The target was an acyl carrier protein from Pseudomonas: MLLVGFSVRFETEGKVIELLSDYFSMDYGVIVLGSSLVEDLYVDSIELLEIVMMLNDAFGIVLPEREVANLRVVDDICCLVWAEQSLIDN

The starting binder was a nanobody (VHH): EVQLVESGGGLVQPGGSLRLSCTASGMISGKYLMGWYRQAPGNQRELAATITSRGYTKYADSVKGRFTISRDKNTVYLQMNSLKPEDTAVYYCHLLALIRRGITPDYWGQGTQVTVSS

In silico complex, binder last:
Amino acid sequence: MLLVGFSVRFETEGKVIELLSDYFSMDYGVIVLGSSLVEDLYVDSIELLEIVMMLNDAFGIVLPEREVANLRVVDDICCLVWAEQSLIDN
Amino acid sequence: EVQLVESGGGLVQPGGSLRLSCTASGMISGKYLMGWYRQAPGNQRELAATITSRGYTKYADSVKGRFTISRDKNTVYLQMNSLKPEDTAVYYCHLLALIRRGITPDYWGQGTQVTVSS
Repeated sequence: MLLVGFSVRFETEGKVIELLSDYFSMDYGVIVLGSSLVEDLYVDSIELLEIVMMLNDAFGIVLPEREVANLRVVDDICCLVWAEQSLIDN
Repeated sequence: EVQLVESGGGLVQPGGSLRLSCTASGMISGKYLMGWYRQAPGNQRELAATITSRGYTKYADSVKGRFTISRDKNTVYLQMNSLKPEDTAVYYCHLLALIRRGITPDYWGQGTQVTVSS
């Protein structure tokens, strides 16, 4: 019973973490869903813009600026990406 | 202290091409986002294209496939191909520069007119 919905969300999370890990040049497992963008990853305003550009391109989406301003942890990014993917796929 | 020097505008027929350039004088290596906004008469200023110091790009949907932004050190170029009358606008160079954490001033050029008309 873990299968279809869990698998799709898990794939989004995995891809986001992979892209962020590549962006920050960090090894697998260092970035987790609870990682804080500011306190753990030290994201500055230019990096946030670059990360948004990277995610939009990789997923074929447009993350809303208002929601981007509210991102605090990696899981927030995953949720926003998944939500925007769901709008376009449907 | 940073100044933006723009060039490359002008009058061109539909289907033609122009190349804009913008040099940020006084800018040192670091993190930035640089590019072009445009404003047609009666409209609000809108993003046309932008590029970051690491090469990430963003384009307005209306120019994708026709405009290409590129950079060389502290100069950015906007290659505008297949120009249409709706591309007629004043194009403003924009620089968002990270001075230090929490301090990201932005700078604007004086604007370059691009006119696409038969």

Residues are numbered sequentially along each chain, not by an antibody scheme. The site joined an acidic stretch of the target (Asp44, Glu47, Glu50) to hydrophobic side chains (Tyr23, Ile46, Leu49, Met53, Met54). The nanobody met it with all three CDR loops. All structures and binding outcomes here were predicted by computer rather than measured.

## Variant 1: Y32F/Y56P

With Y32F/Y56P, predicted affinity fell sharply from the starting design, and no reliable pose emerged. In CDR1, Tyr32 had only grazed target Ile46, but Tyr56 in CDR2 had lain against target Tyr23, Glu50, Met53 and Met54. Proline cannot cover that surface and constrains the backbone, making it the likelier culprit.

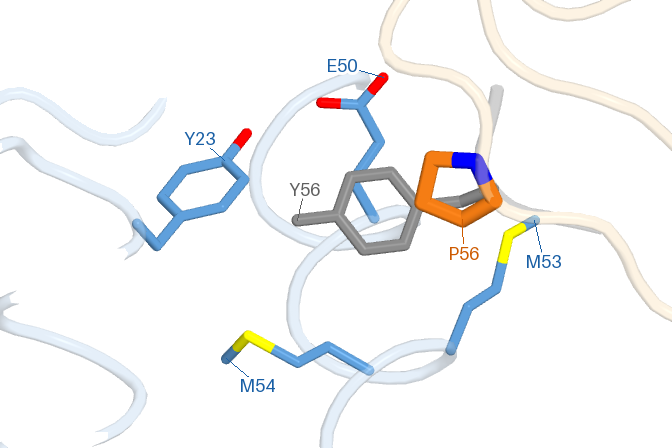
Y56P overlaid on the earlier pose near target Tyr23, Glu50, Met53 and Met54, with the old side chain gray, the new one orange and target residues blue. Dashes in these pictures mark polar contacts in a single prediction; the discussion ignores those that don't recur across predictions.

## Variant 2: Y56F/K58R

Y56F/K58R left predicted binding essentially unchanged and was not kept. Phe56 preserved all of the tyrosine's packing, suggesting that the ring mattered more than its hydroxyl. Arg58, like the lysine, only brushed target Glu65, while binder Thr104 lost its packing on target Ile46.

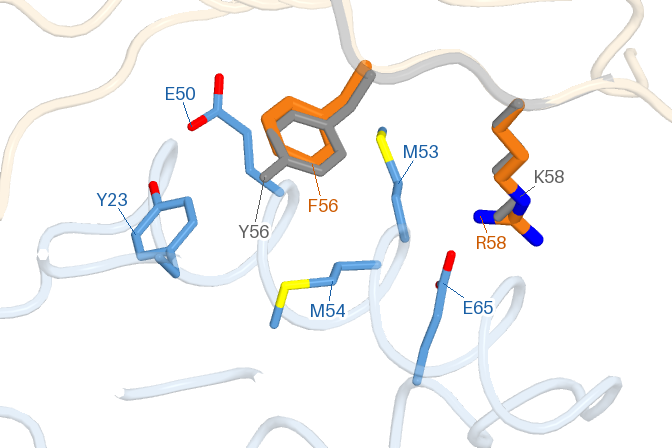
Y56F/K58R with target Tyr23, Glu50, Met53, Met54 and Glu65.

## Variant 3: L96V/T104S

L96V/T104S was predicted to destabilize the complex severely, leaving its pose uncertain. Both original CDR3 residues had packed against target Ile46, and Thr104 had also hydrogen-bonded to target Ser45. Each mutation removed a carbon, possibly loosening the cover over that isoleucine.

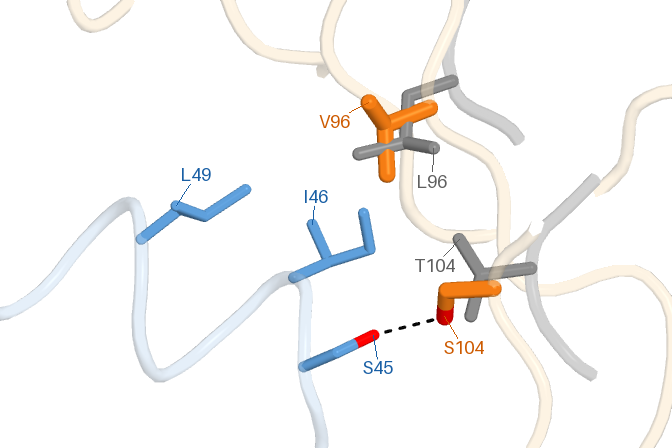
L96V/T104S with target Ser45, Ile46 and Leu49.

## Variant 4: K31Y/T104L

Predicted binding was greatly reduced by K31Y/T104L, and the binder could not be placed reliably. Lys31 in CDR1 had formed salt bridges with target Asp44 and Glu47, which neutral tyrosine cannot do. Leucine also lacks the hydroxyl that Thr104 could offer target Ser45. Either loss may have contributed.

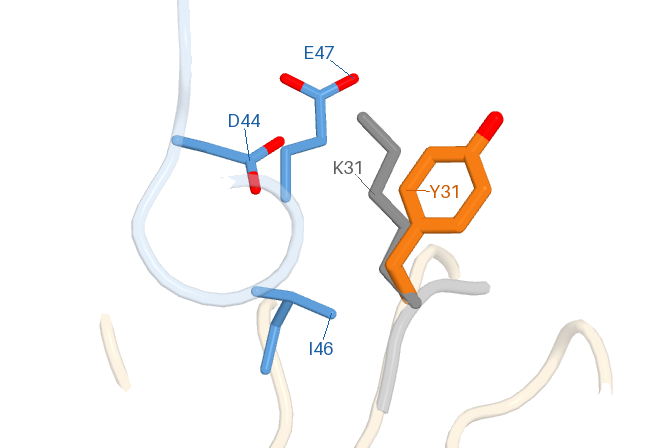
K31Y overlaid on the earlier pose, with target Asp44, Ile46 and Glu47.

## Variant 5: R54K/G102F

Predicted affinity rose with R54K/G102F, which became the best design so far. In CDR2, Lys54 gave up the arginine's contact with target Tyr23 but stayed against Glu50 and hydrogen-bonded to it through its backbone. In CDR3, Phe102 packed on target Val38, where glycine had made no lasting contact.

Neighboring Arg101 gained a hydrogen bond to the target's Val38 backbone and packing on Asp44, and binder Leu98 reached target Ile46. This wider CDR3 footprint may have outweighed the packing lost by binder Leu33 and Leu96, though neither mutation was tested alone.

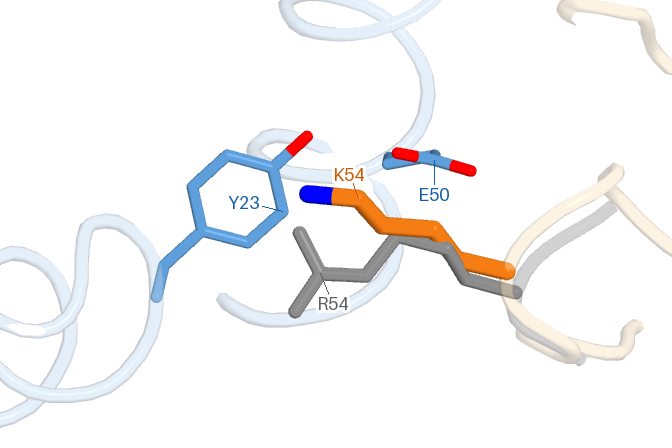
R54K with target Tyr23 and Glu50.

## Variant 6: T50F/L96V

T50F/L96V greatly reduced predicted binding and gave no dependable pose. Binder Thr50 had only skimmed target Met53, and Leu96 now lay loosely by target Ile46 and Leu49. Such light contacts explain little, although phenylalanine may have crowded the interface while valine fell short of it.

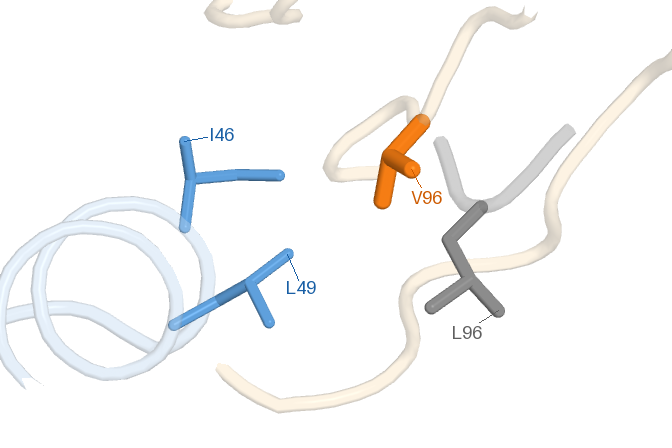
L96V with target Ile46 and Leu49.

## Variant 7: T52H/K54M

For T52H/K54M, predicted affinity fell steeply, with the binding mode unresolved. Both original CDR2 residues had hydrogen-bonded to target Glu50. Histidine may have been too bulky for the threonine's place, and methionine removed a positive charge beside the carboxylate.

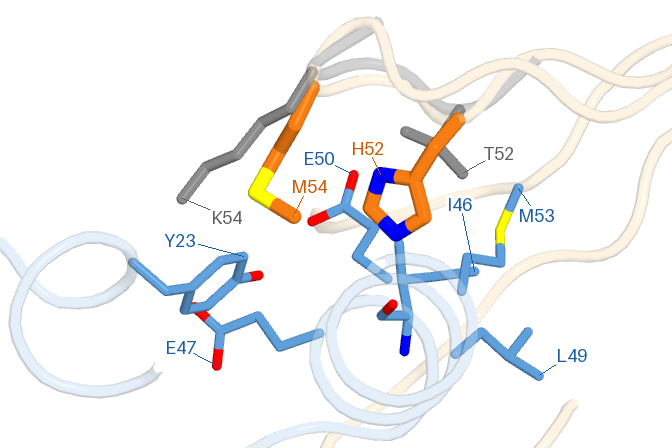
T52H/K54M overlaid on the earlier pose, with target residues including Glu50 and Met53.

## Variant 8: S53W/R101K

S53W/R101K was predicted to destabilize the complex strongly, despite a new hydrogen bond from the backbone of binder Trp53 to target Glu50. Arg101 had hydrogen-bonded to the target backbone at both Val38 and Val43. Lys101 kept the Val38 bond but lost the Val43 bond and the packing on Val38, and binder Thr104 slipped off target Ile46. Arginine's branched tip probably bridged backbone carbonyls better than a single amine, though the bulky tryptophan may share the blame.

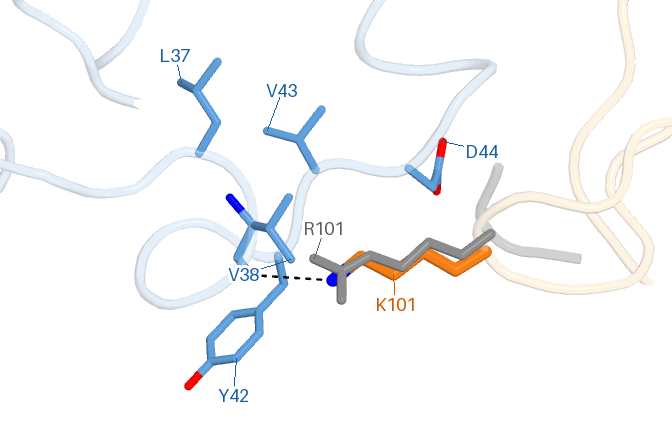
R101K with target Leu37, Val38, Tyr42, Val43 and Asp44.

## Variant 9: R101W/F102H

With R101W/F102H, predicted binding was much reduced and no trustworthy pose remained. Tryptophan cannot reproduce arginine's spread of hydrogen-bond donors, and histidine is a more polar partner for target Val38 than phenylalanine. Both plausibly weakened the hold of CDR3.

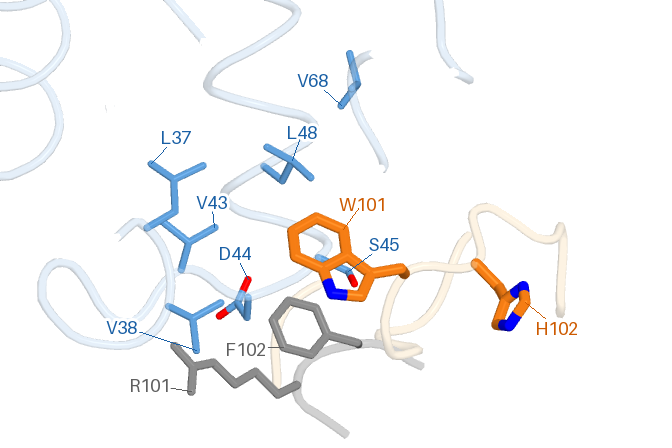
R101W/F102H overlaid on the earlier pose, with target residues including Val38, Val43, Asp44 and Ser45.

## Variant 10: S53T/R101Y

Predicted affinity dropped heavily for S53T/R101Y, whose pose was also uncertain. Binder Ser53 had made only glancing contact with target Ile46 and Glu50, and threonine added just a methyl. The likelier cause was losing Arg101, with its backbone bridge and its charge beside target Asp44.

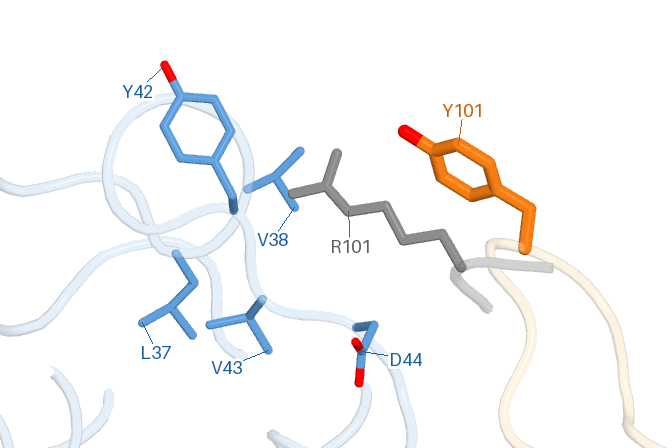
R101Y overlaid on the earlier pose, with target Leu37, Val38, Tyr42, Val43 and Asp44.

## Variant 11: T50L/L96Y

T50L/L96Y was predicted to destabilize the complex greatly, and yielded no credible pose. Both mutations enlarged residues that lightly touched the target's hydrophobic patch of Ile46, Leu49 and Met53. The contacts do not settle the cause, but light contact need not mean spare room.

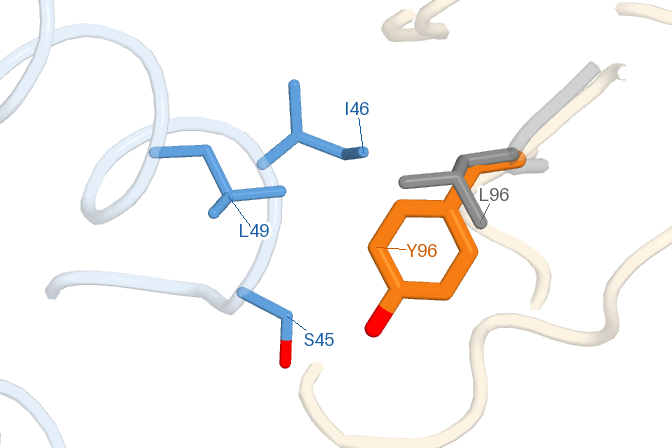
L96Y with target Ser45, Ile46 and Leu49.

## Variant 12: T52S

T52S improved predicted binding and was carried forward. Serine kept the hydrogen bond and packing with target Glu50 but lost the threonine's contact with target Met53. Meanwhile, binder Leu33 regained target Leu49 and binder Leu96 regained target Ile46. Removing one methyl may have let these hydrophobic surfaces settle closer.

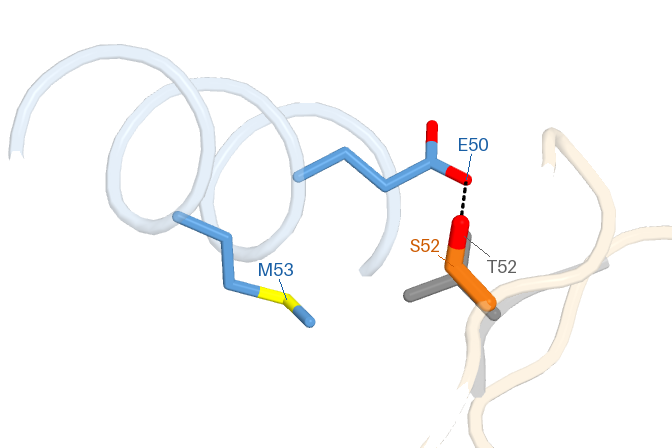
T52S with target Glu50 and Met53.

## Variant 13: K54F/Y56K

Under K54F/Y56K, predicted affinity fell far below the best design so far, without a reliable pose. The pair exchanged the places of a charge and a ring in CDR2. Phenylalanine seems a poor partner for target Glu50, and lysine a poor cover for target Tyr23, Met53 and Met54.

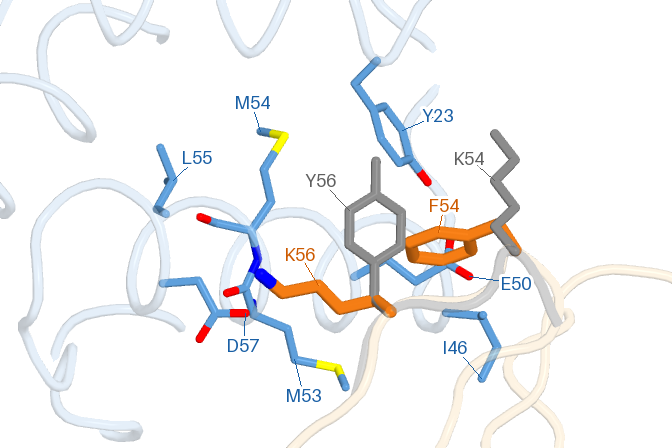
K54F/Y56K overlaid on the earlier pose, with target residues including Tyr23, Glu50, Met53 and Met54.

## Variant 14: K54R/F102N

K54R/F102N reduced predicted binding. Binder Arg54 recovered its contact with target Tyr23, while Asn102 traded packing on target Val38 for a hydrogen bond to Ser45. Binder Arg101 lost its backbone-to-backbone bond with that serine. The new polar contact apparently did not repay these losses, though the two mutations' effects could not be separated.

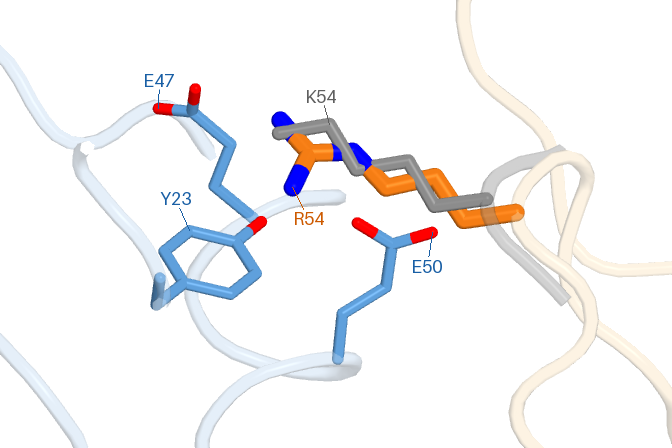
K54R with target Tyr23, Glu47 and Glu50.

## Variant 15: A97E/I103T

A97E/I103T was predicted to stabilize the complex and became the best design so far. Neither CDR3 position had made steady contact with the target. Afterward Glu97 still made none, and Thr103 merely grazed target Ser45. The contacts do not explain the gain, which might reflect a change in loop shape.

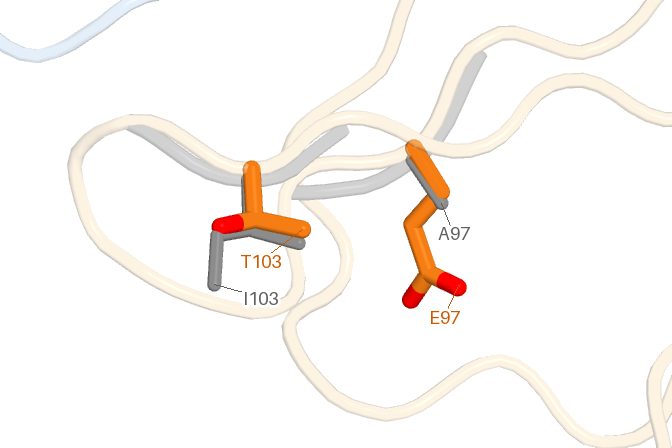
A97E/I103T, with no target residue near enough to be drawn.

## Variant 16: R101L/F102Y

Predicted binding was sharply reduced with R101L/F102Y. Leu101 lost all of the arginine's hydrogen bonds and only brushed target Asp44. Tyr102 hovered near target Val38 without the phenylalanine's packing. The CDR3 tip had largely let go, probably because its polar anchor was gone.

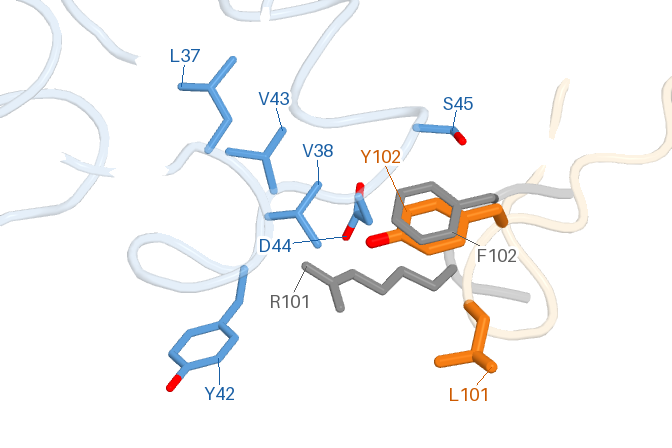
R101L/F102Y with target Leu37, Val38, Tyr42, Val43, Asp44 and Ser45.

## Variant 17: L96D/L98R

L96D/L98R caused a large fall in predicted affinity and left the pose undetermined. Both leucines had packed against target Ile46, and Leu98 against Asp44 too. Arginine might have paired with that aspartate, but burying charges against an isoleucine was likely costly.

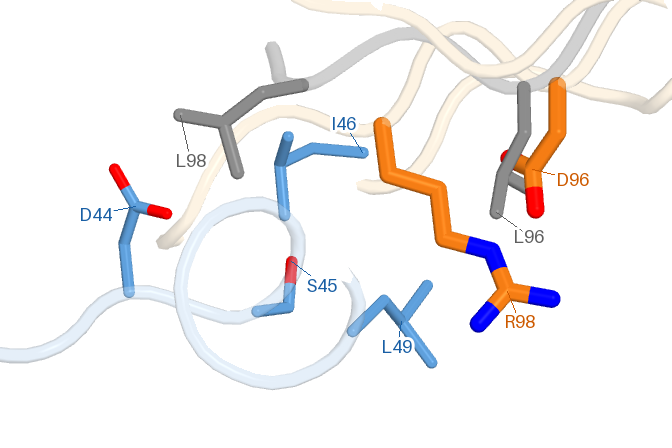
L96D/L98R with target Asp44, Ser45, Ile46 and Leu49.

## What this target wants from a binder

The best design overall was variant 15, carrying T52S/R54K/A97E/G102F/I103T. Its predicted binding was greatly improved over the start, and its interface was modelled with confidence.

The final sequence was: EVQLVESGGGLVQPGGSLRLSCTASGMISGKYLMGWYRQAPGNQRELAATISSKGYTKYADSVKGRFTISRDKNTVYLQMNSLKPEDTAVYYCHLLELIRRFTTPDYWGQGTQVTVSS

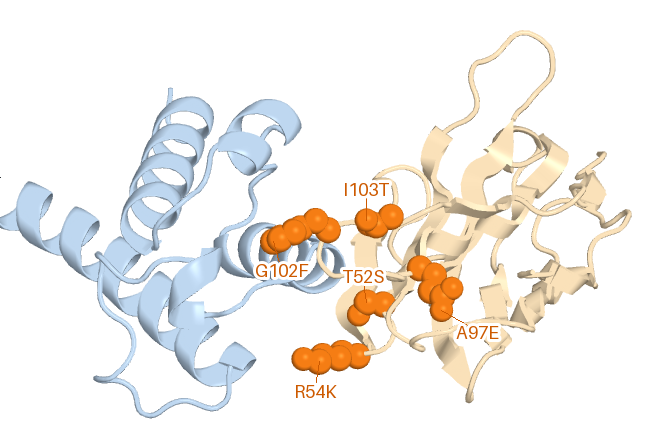
The final complex, with the target pale blue, the binder pale orange and side chains that differ from the start as orange spheres.

The predictions favor positive charge facing the target's acids, with binder Lys31 between Asp44 and Glu47 and binder Lys54 beside Glu50. They also favor arginine at binder position 101, bridging the target's Val38 and Val43 backbone. Every variant replacing it fared far worse, though each carried a second mutation. At binder position 52, the one mutation tested alone favors a small hydroxyl side chain for target Glu50.

On the hydrophobic surface, the predictions favor an aromatic ring at binder position 56 over target Tyr23, Met53 and Met54, and binder Phe102 against target Val38. Binder Leu33, Leu96, Leu98 and Thr104 together cover target Ile46. Glu97 and Thr103 were favored as a pair, for unclear reasons.

The changes to avoid, judging from paired mutations, are added bulk at binder positions 50, 52 and 53, resizing Leu96, putting charges in place of the leucines around target Ile46, and losing the ring at binder position 56.